Designing a nanobody against a putative bacterial monooxygenase

The target is a bacterial protein annotated as a putative monooxygenase, and the sequence used here may be just one domain of it.

Target sequence: MSLTIVASFQAHPGKGDALQEVLRGLIAPTLAEDGCVQYDLHRNNSDPDHFLFYETWETRPLWRDHAASDHIAAFGALKDELVAEMVVHEMSRVD

The site is a helical surface, formed by residues from Ala18 to Pro29 and from His71 to Leu82. It is largely nonpolar, with two acidic residues, Glu21 and Glu81. The binder is a nanobody, numbered sequentially along its chain rather than by an antibody scheme.

Starting nanobody: QVQLVESGGGLVQPGRSLRLSCAASGYDVSEYMNAWYRQAPGKQRELVASILSSGLTFYADSVKGRFTISRDNGKNTVYLQMNSLKPEDTAVYYCNVLFGGYWGQGTQVTVSS

In silico complex, binder last:
């Protein structure tokens, strides 16, 4: 059963460009992971410090493997300096 | 082909300094995020410092104020200046393209009386 993830990131004021660079760096290694179907980064047109990942994963366990990956751990080491708020929504597509 | 070669490690007394170098080829260090990691025996590899393409730098709390990451774009080289070294800094140090999966072979730093 596939899983949809919507991850919202609010940068600290003025940190939007730095956060974008770091979040962009996650795209290639994440797309290479087993089970990653979609990993799309968006920047809010009305708030340049706000970002969203729209993600599709084949299974929840494969998404949990992603959460434990080296590149997510490296992001975690930078997060407090860059991100004021992070919200993750786990969702199922409704046809 | 991306290649990273670390150098500058050694055995030093506590309180002394070392400068590590990471010679990069196959990419421009100014265009990517570069990092130093370390791994002590029996421990997990940990991020020590990173430098973004913009030049913004980040440090682990354990090294903040003592270590400085920098780069020389003309030499395509990333540096880690390590001051006020402590025995707990003993580890193999690796340079890495942050998030890119490219690692050097590592250089040993030993801080011991």
């Amino acid at each position: 059963m596939s899983l949809t993830i919507v991850a919202s990131f609010q940068a600290h004021p003025g940190k939007g460009d730095a956060l974008q660079e770091v979040l962009r760096g996650l795209i290639a290694p994440t797309l290479a992971e087993d089970g990653c179907v979609q990993y799309d980064l968006h920047r809010n047109n009305s708030d340049p410090d706000h970002f969203l990942f729209y993600e599709t994963w084949e299974t929840r366990p494969l998404w949990r493997d992603h959460a434990a990956s080296d590149h997510i751990a490296a992001f975690g080491a930078l997060k407090d300096e860059l991100v004021a708020e992070m919200v993750v929504h786990e969702m199922s597509r409704v046809d | 082909q991306v290649q990273l070669v670390e150098s500058g490690g050694g055995l030093v007394q506590p309180g002394r300094s070392l400068r590590l170098s990471c010679a990069a080829s196959g990419y421009d260090v100014s265009e990517y995020m570069n990092a130093w990691y370390r791994q002590a025996p029996g421990k997990q590899r940990e991020l020590v410092a990173s430098i973004l393409s913009s030049g913004l730098t980040f440090y682990a709390d354990s090294v903040k104020g003592r270590f400085t990451i920098s780069r020389d774009n003309g030499k395509n080289t990333v540096y880690l200046q390590m001051n006020s070294l402590k025995p707990e800094d003993t580890a193999v140090y690796y340079c890495n393209v942050l998030f890119g999966g490219y690692w050097g072979q590592g250089t040993q730093v030993t801080v011991s009386s």

All structures and outcomes here are computed, not measured, with each effect judged by comparing predicted interfaces. Every swap is in the binder, and each mutant is built on and compared with the running best, initially the starting nanobody.

1. What does Phe99Met do in CDR3? The predicted effect is negative. The binder's Phe99 lies against the target's Val22, Gly25, Leu26, His71, Ala74 and Phe75, bridging both helical stretches. Met99 only grazes Gly25 and Ala28, and a new contact between the binder's Tyr37 and the target's Ala74 does not make up for it. Glycine and alanine leave room on a helix surface, which a flat ring probably fills better than a flexible chain.

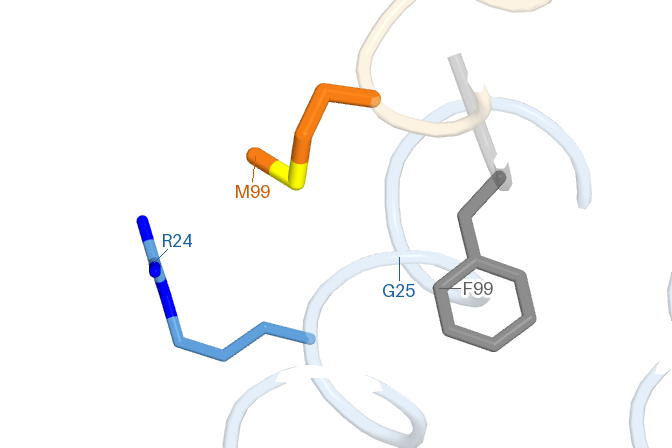
Phe99Met near the target's Arg24 and Gly25, with the old binder laid onto the new pose, the old side chain in gray, the new one in orange and target residues in blue. In every panel, a dashed line is a polar contact in that particular model; a bond that most other predictions lack is treated as absent in the text.

2. And next door, what about Leu98Ile? This mutant ranks lower. Leu98 brushes the target's Ala74 and Leu78, whereas Ile98 makes no lasting contact. The lost contact is light, so branching closer to the backbone may also disturb the loop that presents Phe99.

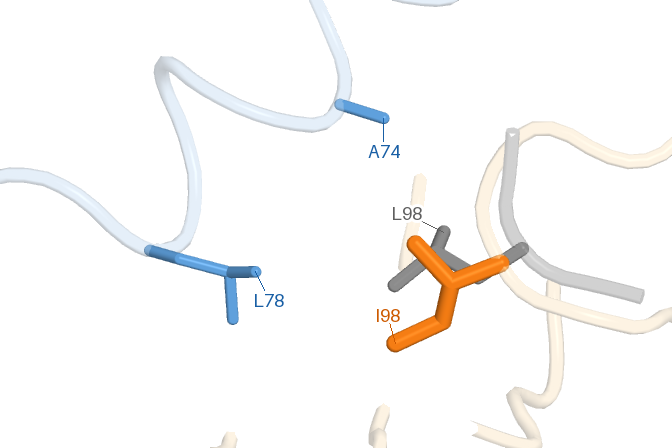
Leu98Ile with the target's Ala74 and Leu78.

3. How do Met33Trp in CDR1 and Ser50Phe in CDR2 fare together? The mutant is expected to be a far weaker binder. Met33 rests against the target's Glu21 and Val22, and Ser50 just reaches Leu78. With both enlarged, no reliable binding pose emerges. Crowding is a reasonable guess, though we cannot say which ring is responsible.

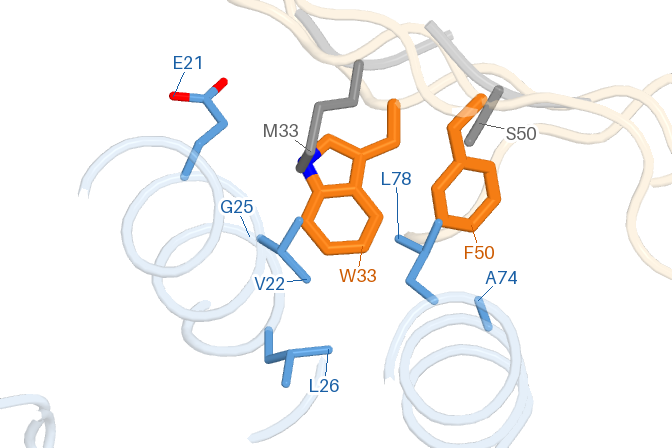
Met33Trp and Ser50Phe with the target's Glu21, Val22, Gly25, Leu26, Ala74 and Leu78.

4. What follows from Leu52Gln in CDR2? The modelled interaction gets much weaker. Leu52 covers the target's Glu21 and Val22, but the glutamine mutant cannot be placed with confidence. Since the two side chains are similar in size, polarity is the likely problem: valine offers an amide no hydrogen-bond partner.

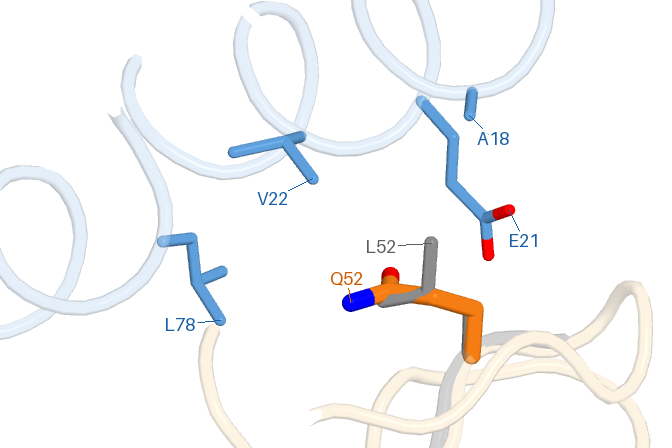
Leu52Gln, laid onto the earlier design's pose, with the target's Ala18, Glu21, Val22 and Leu78.

5. Where do Ser53Pro, Leu98Asn and Phe99Lys take us? This mutant ranks far lower, and its position on the target is uncertain. Ser53, in CDR2, hydrogen-bonds to the target's Glu21 through both backbone and side chain, and proline can donate neither bond. The CDR3 swaps put an amide and a charge where nonpolar groups met the target around Ala74. Any of the three could be costly.

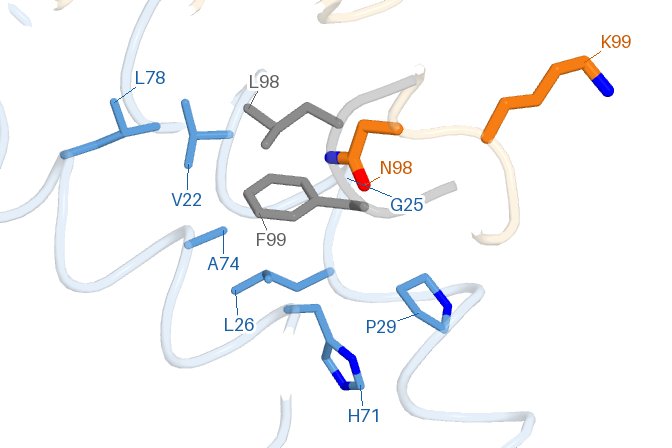
Phe99Lys and Leu98Asn, laid onto the earlier design's pose, with the target's Val22, Gly25, Leu26, Pro29, His71, Ala74 and Leu78.

6. What do we expect from Asn34His in CDR1? It is predicted to bind more tightly, and it becomes the running best. Neither side chain has a stable contact with the target, so the contacts at this position do not explain the gain. Elsewhere, the binder's framework residue Leu47 now meets the target's Leu78, and its Leu52 sits against Ala18 and Val22, suggesting an indirect adjustment of the fit.

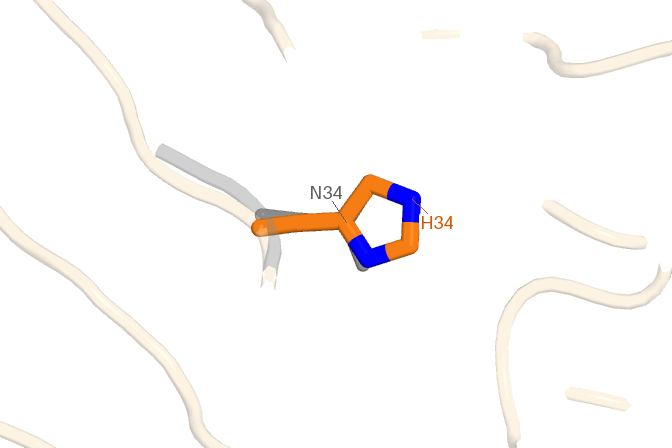
Asn34His, with no target residue close enough to be drawn.

7. What happens when CDR2 takes Leu52Met, Ser53Arg and Phe58Leu? The mutant is expected to be a weaker binder. Met52 keeps the target's Val22 but trades Ala18 for Glu21, while Leu58 touches Leu78, Glu81 and Leu82 just as Phe58 does. Arg53 retains the backbone hydrogen bond to Glu21 and forms a salt bridge with it, but also comes close to the target's Arg24. Repulsion there may offset the attraction, although the swaps are not separated.

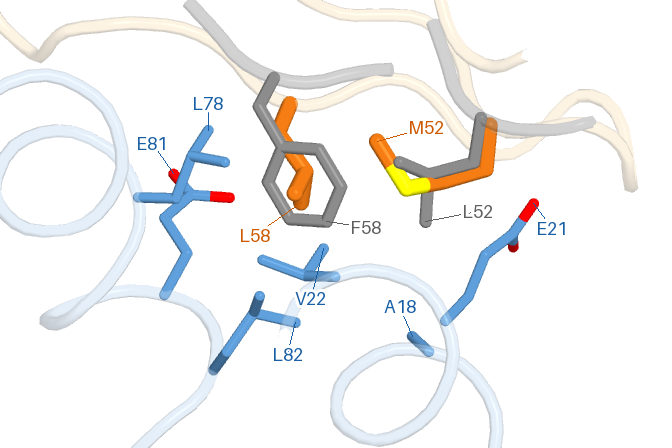
Phe58Leu and Leu52Met with the target's Ala18, Glu21, Val22, Leu78, Glu81 and Leu82.

8. How about Met33Ile, Phe58Leu and Phe99Met? The predicted effect is strongly negative. Ile33 and Leu58 keep their predecessors' partners. This time Met99 holds most of the ring's contacts, losing the target's Ala74, which the binder's Leu98 now presses against. Such small changes hardly explain so large a drop. Phe99Met is unfavorable alone and probably contributes, a reminder that touching the same residues need not mean fitting them equally well.

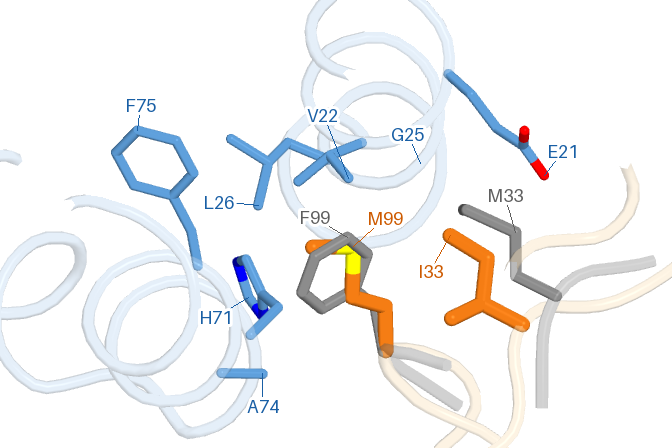
Phe99Met and Met33Ile with the target's Glu21, Val22, Gly25, Leu26, His71, Ala74 and Phe75.

9. Does Leu52Ile make a difference? The modelled interaction is essentially unchanged, and the running best keeps leucine. Ile52 stays against the target's Ala18 and exchanges Val22 for Glu21. Set beside the glutamine result, this suggests that nonpolar character at about this size matters more than exact branching.

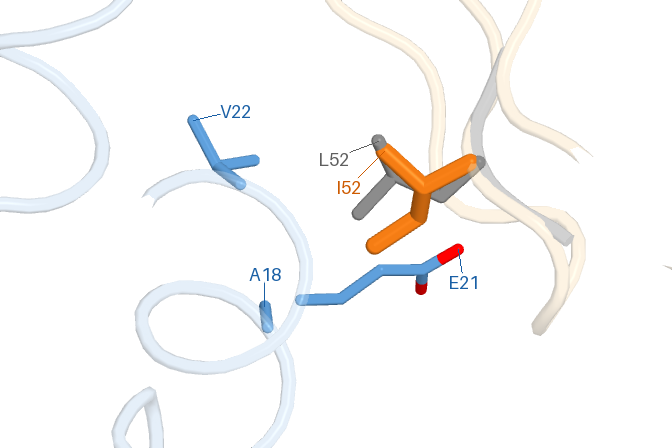
Leu52Ile with the target's Ala18, Glu21 and Val22.

10. What comes of pairing Ser50Gly with Ser53Pro? The mutant is predicted to bind much more weakly. Gly50 gives up a faint contact with the target's Leu78, and Pro53 merely skims Glu21, the serine's hydrogen bonds gone. The binder's Ser54 bonds to Glu21 instead and its Leu56 meets Ala18, without rescuing the result. The lost bonds are the likelier cause, though both swaps also alter backbone flexibility.

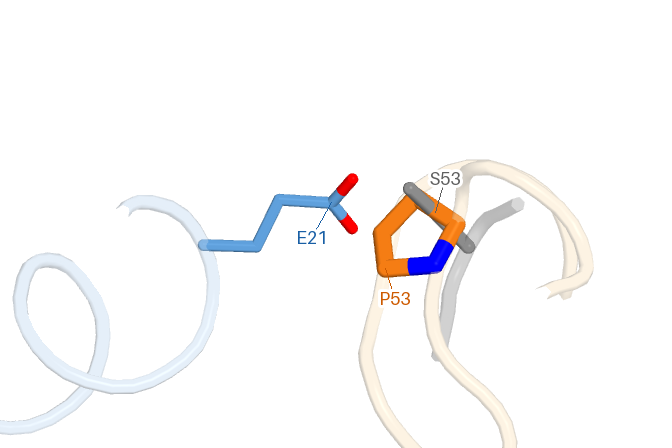
Ser53Pro with the target's Glu21.

11. And if we combine Leu52Lys with Phe99Asn? The ranking falls sharply, and no dependable complex is predicted. Leu52 covers the target's Ala18 and Val22, and Phe99 covers the patch around Leu26 and Phe75. Burying a charge and an amide on these surfaces would probably cost favorable interactions with water while returning little, even with the target's Glu21 nearby.

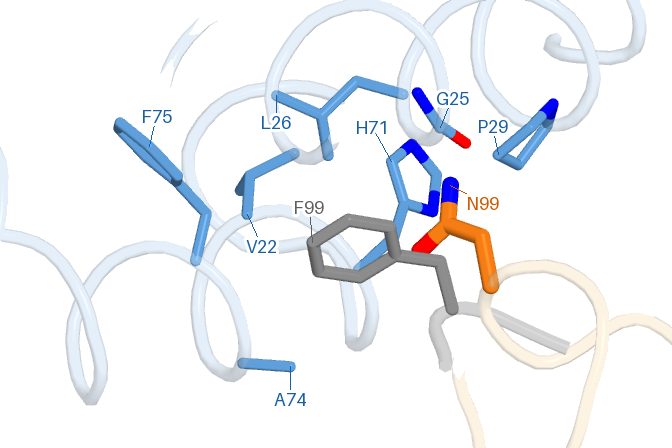
Phe99Asn, laid onto the earlier design's pose, with the target's Val22, Gly25, Leu26, Pro29, His71, Ala74 and Phe75.

12. What is the effect of Leu52Phe, Ser54Leu and Phe58Leu? The modelled interaction gets far weaker. Phe52 keeps the target's Ala18 and Val22 and extends to Glu21 and Leu82, while Leu58 loses Leu82 but holds Leu78 and Glu81. Leu54, like the serine, hardly reaches Glu21. Perhaps the new ring crowds its neighbor, or Leu54 is left exposed. Either way, a wider reach does not guarantee a better prediction.

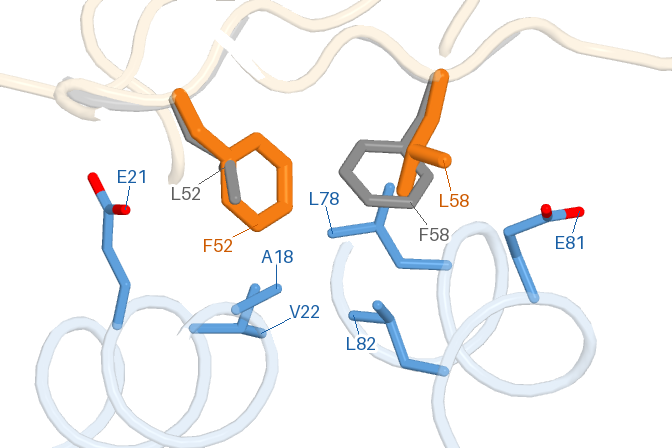
Leu52Phe and Phe58Leu with the target's Ala18, Glu21, Val22, Leu78, Glu81 and Leu82.

13. How does Ser53Thr do alongside Phe58Leu? This mutant is expected to be a stronger binder and takes over as the running best, with His34 retained. Thr53 preserves the backbone and side-chain hydrogen bonds to the target's Glu21 and also nestles against it, plausibly through its extra methyl group. Leu58 keeps Leu78, Glu81 and Leu82. In addition, the binder's Tyr37 meets Ala74, its Ser50 closes on Leu78, and its Tyr59 makes a backbone hydrogen bond to Glu81. The credit belongs to the pair, but Leu58 is evidently compatible with a favorable prediction, despite appearing in lower-ranked mutants.

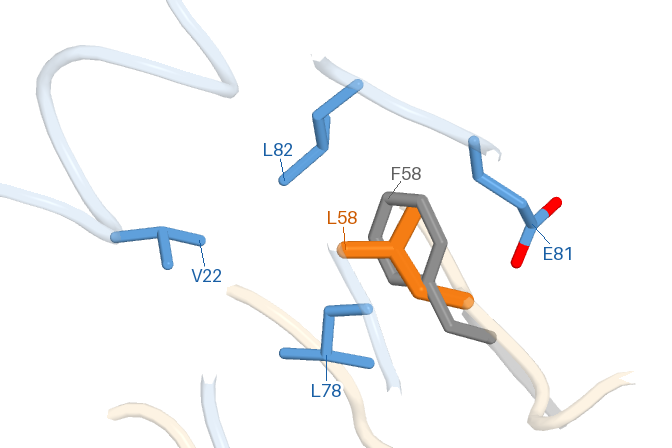
Phe58Leu with the target's Val22, Leu78, Glu81 and Leu82.

14. What should we make of Met33Tyr, Thr53Ala and Leu58Val? The predicted effect is heavily negative, with no trustworthy pose to inspect. Tyrosine brings a ring to where Met33 fits against the target's Glu21 and Val22. Alanine lacks the hydroxyl that bonds to Glu21, and valine may be too short to span Leu78, Glu81 and Leu82. Their separate costs are unknown.

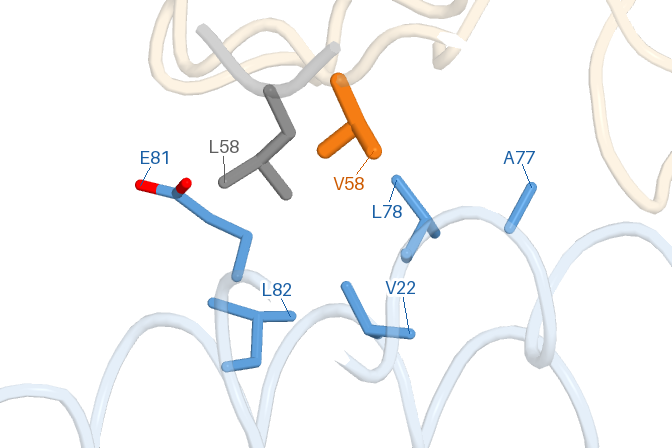
Leu58Val with the target's Val22, Ala77, Leu78, Glu81 and Leu82.

15. How do Met33Ile, Ser54Tyr and Tyr59Leu turn out? They rank much lower. Ile33 keeps the target's Glu21 and Val22. Tyr54 goes beyond the serine's light touch, lying against Asp17, Ala18 and Glu21 and hydrogen-bonding to the backbone of Ala18, and the binder's Leu52 also gains Glu21. But Leu59 loses the backbone bond to Glu81, and the binder's Asp61 approaches that same acid. The binder's Tyr37 and Leu47 leave Ala74, and its Ser50 leaves Leu78. The nanobody seems to gain on one helical stretch at the expense of the other.

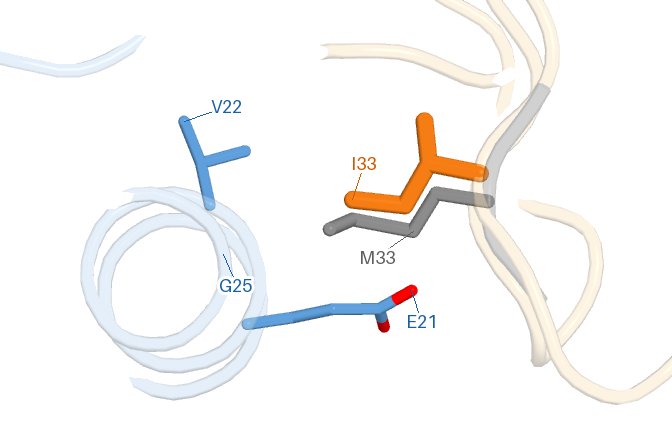
Met33Ile with the target's Glu21, Val22 and Gly25.

16. What about Thr57Gly in CDR2 with Gly100Thr and Gly101Asp in CDR3? The mutant is predicted to bind more tightly and becomes the running best. None of these positions holds a contact with the target, before or after. The binder's Asp61 is no longer close to the target's Asp80, which may ease repulsion, but Tyr37 loses its contact with the target's Ala74 and Ser50 its contact with Leu78. Replacing the glycines might steady the loop carrying Phe99, though the contacts leave the gain largely unexplained.

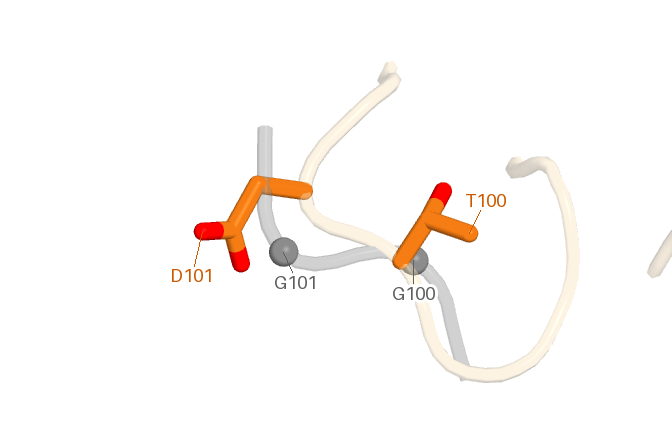
Gly101Asp and Gly100Thr, with no target residue close enough to be drawn.

That mutant is the best design overall. It carries Asn34His, Ser53Thr, Thr57Gly, Phe58Leu, Gly100Thr and Gly101Asp, ranks far higher than the starting nanobody, and has a confidently predicted interface.

Final nanobody: QVQLVESGGGLVQPGRSLRLSCAASGYDVSEYMHAWYRQAPGKQRELVASILTSGLGLYADSVKGRFTISRDNGKNTVYLQMNSLKPEDTAVYYCNVLFTDYWGQGTQVTVSS

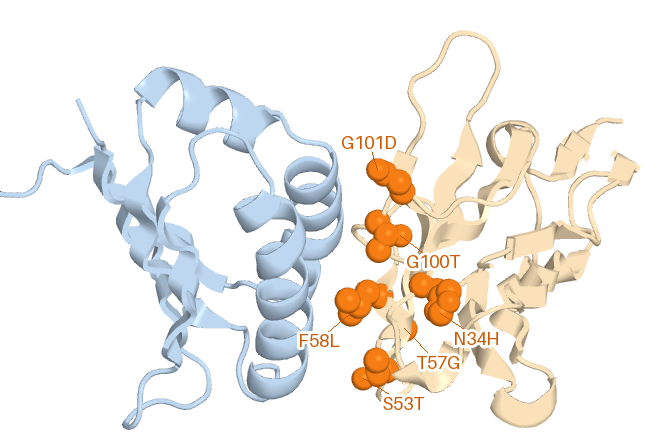
The whole final complex, with the target in pale blue, the binder in pale orange and the side chains that differ from the start as orange spheres.

So what does this target want from a binder? The predictions favor nonpolar cover across both helical stretches: phenylalanine at 99 against the target's Val22, Gly25, Leu26, His71, Ala74 and Phe75, with leucine beside it at 98; methionine at 33 over Glu21 and Val22; leucine or isoleucine at 52 by Ala18; and leucines at 47 and 58 around Leu78.

They also favor partners for the target's glutamates. Glu21 takes hydrogen bonds from the backbone and small hydroxyl side chain at binder position 53, threonine in the best design. Glu81 takes a backbone bond from the binder's Tyr59 and a salt bridge from its framework Lys64. Positions away from direct contact matter too, with His34 favored alone and Gly57, Thr100 and Asp101 as a group.

The clearest things to avoid, on these predictions, are glutamine at 52, isoleucine at 98 and methionine at 99. Combined swaps also argue, less directly, against polar or charged residues at 52, 98 and 99, larger rings at 33, 50 and 52, bulky residues at 54, and losing the hydroxyl at 53.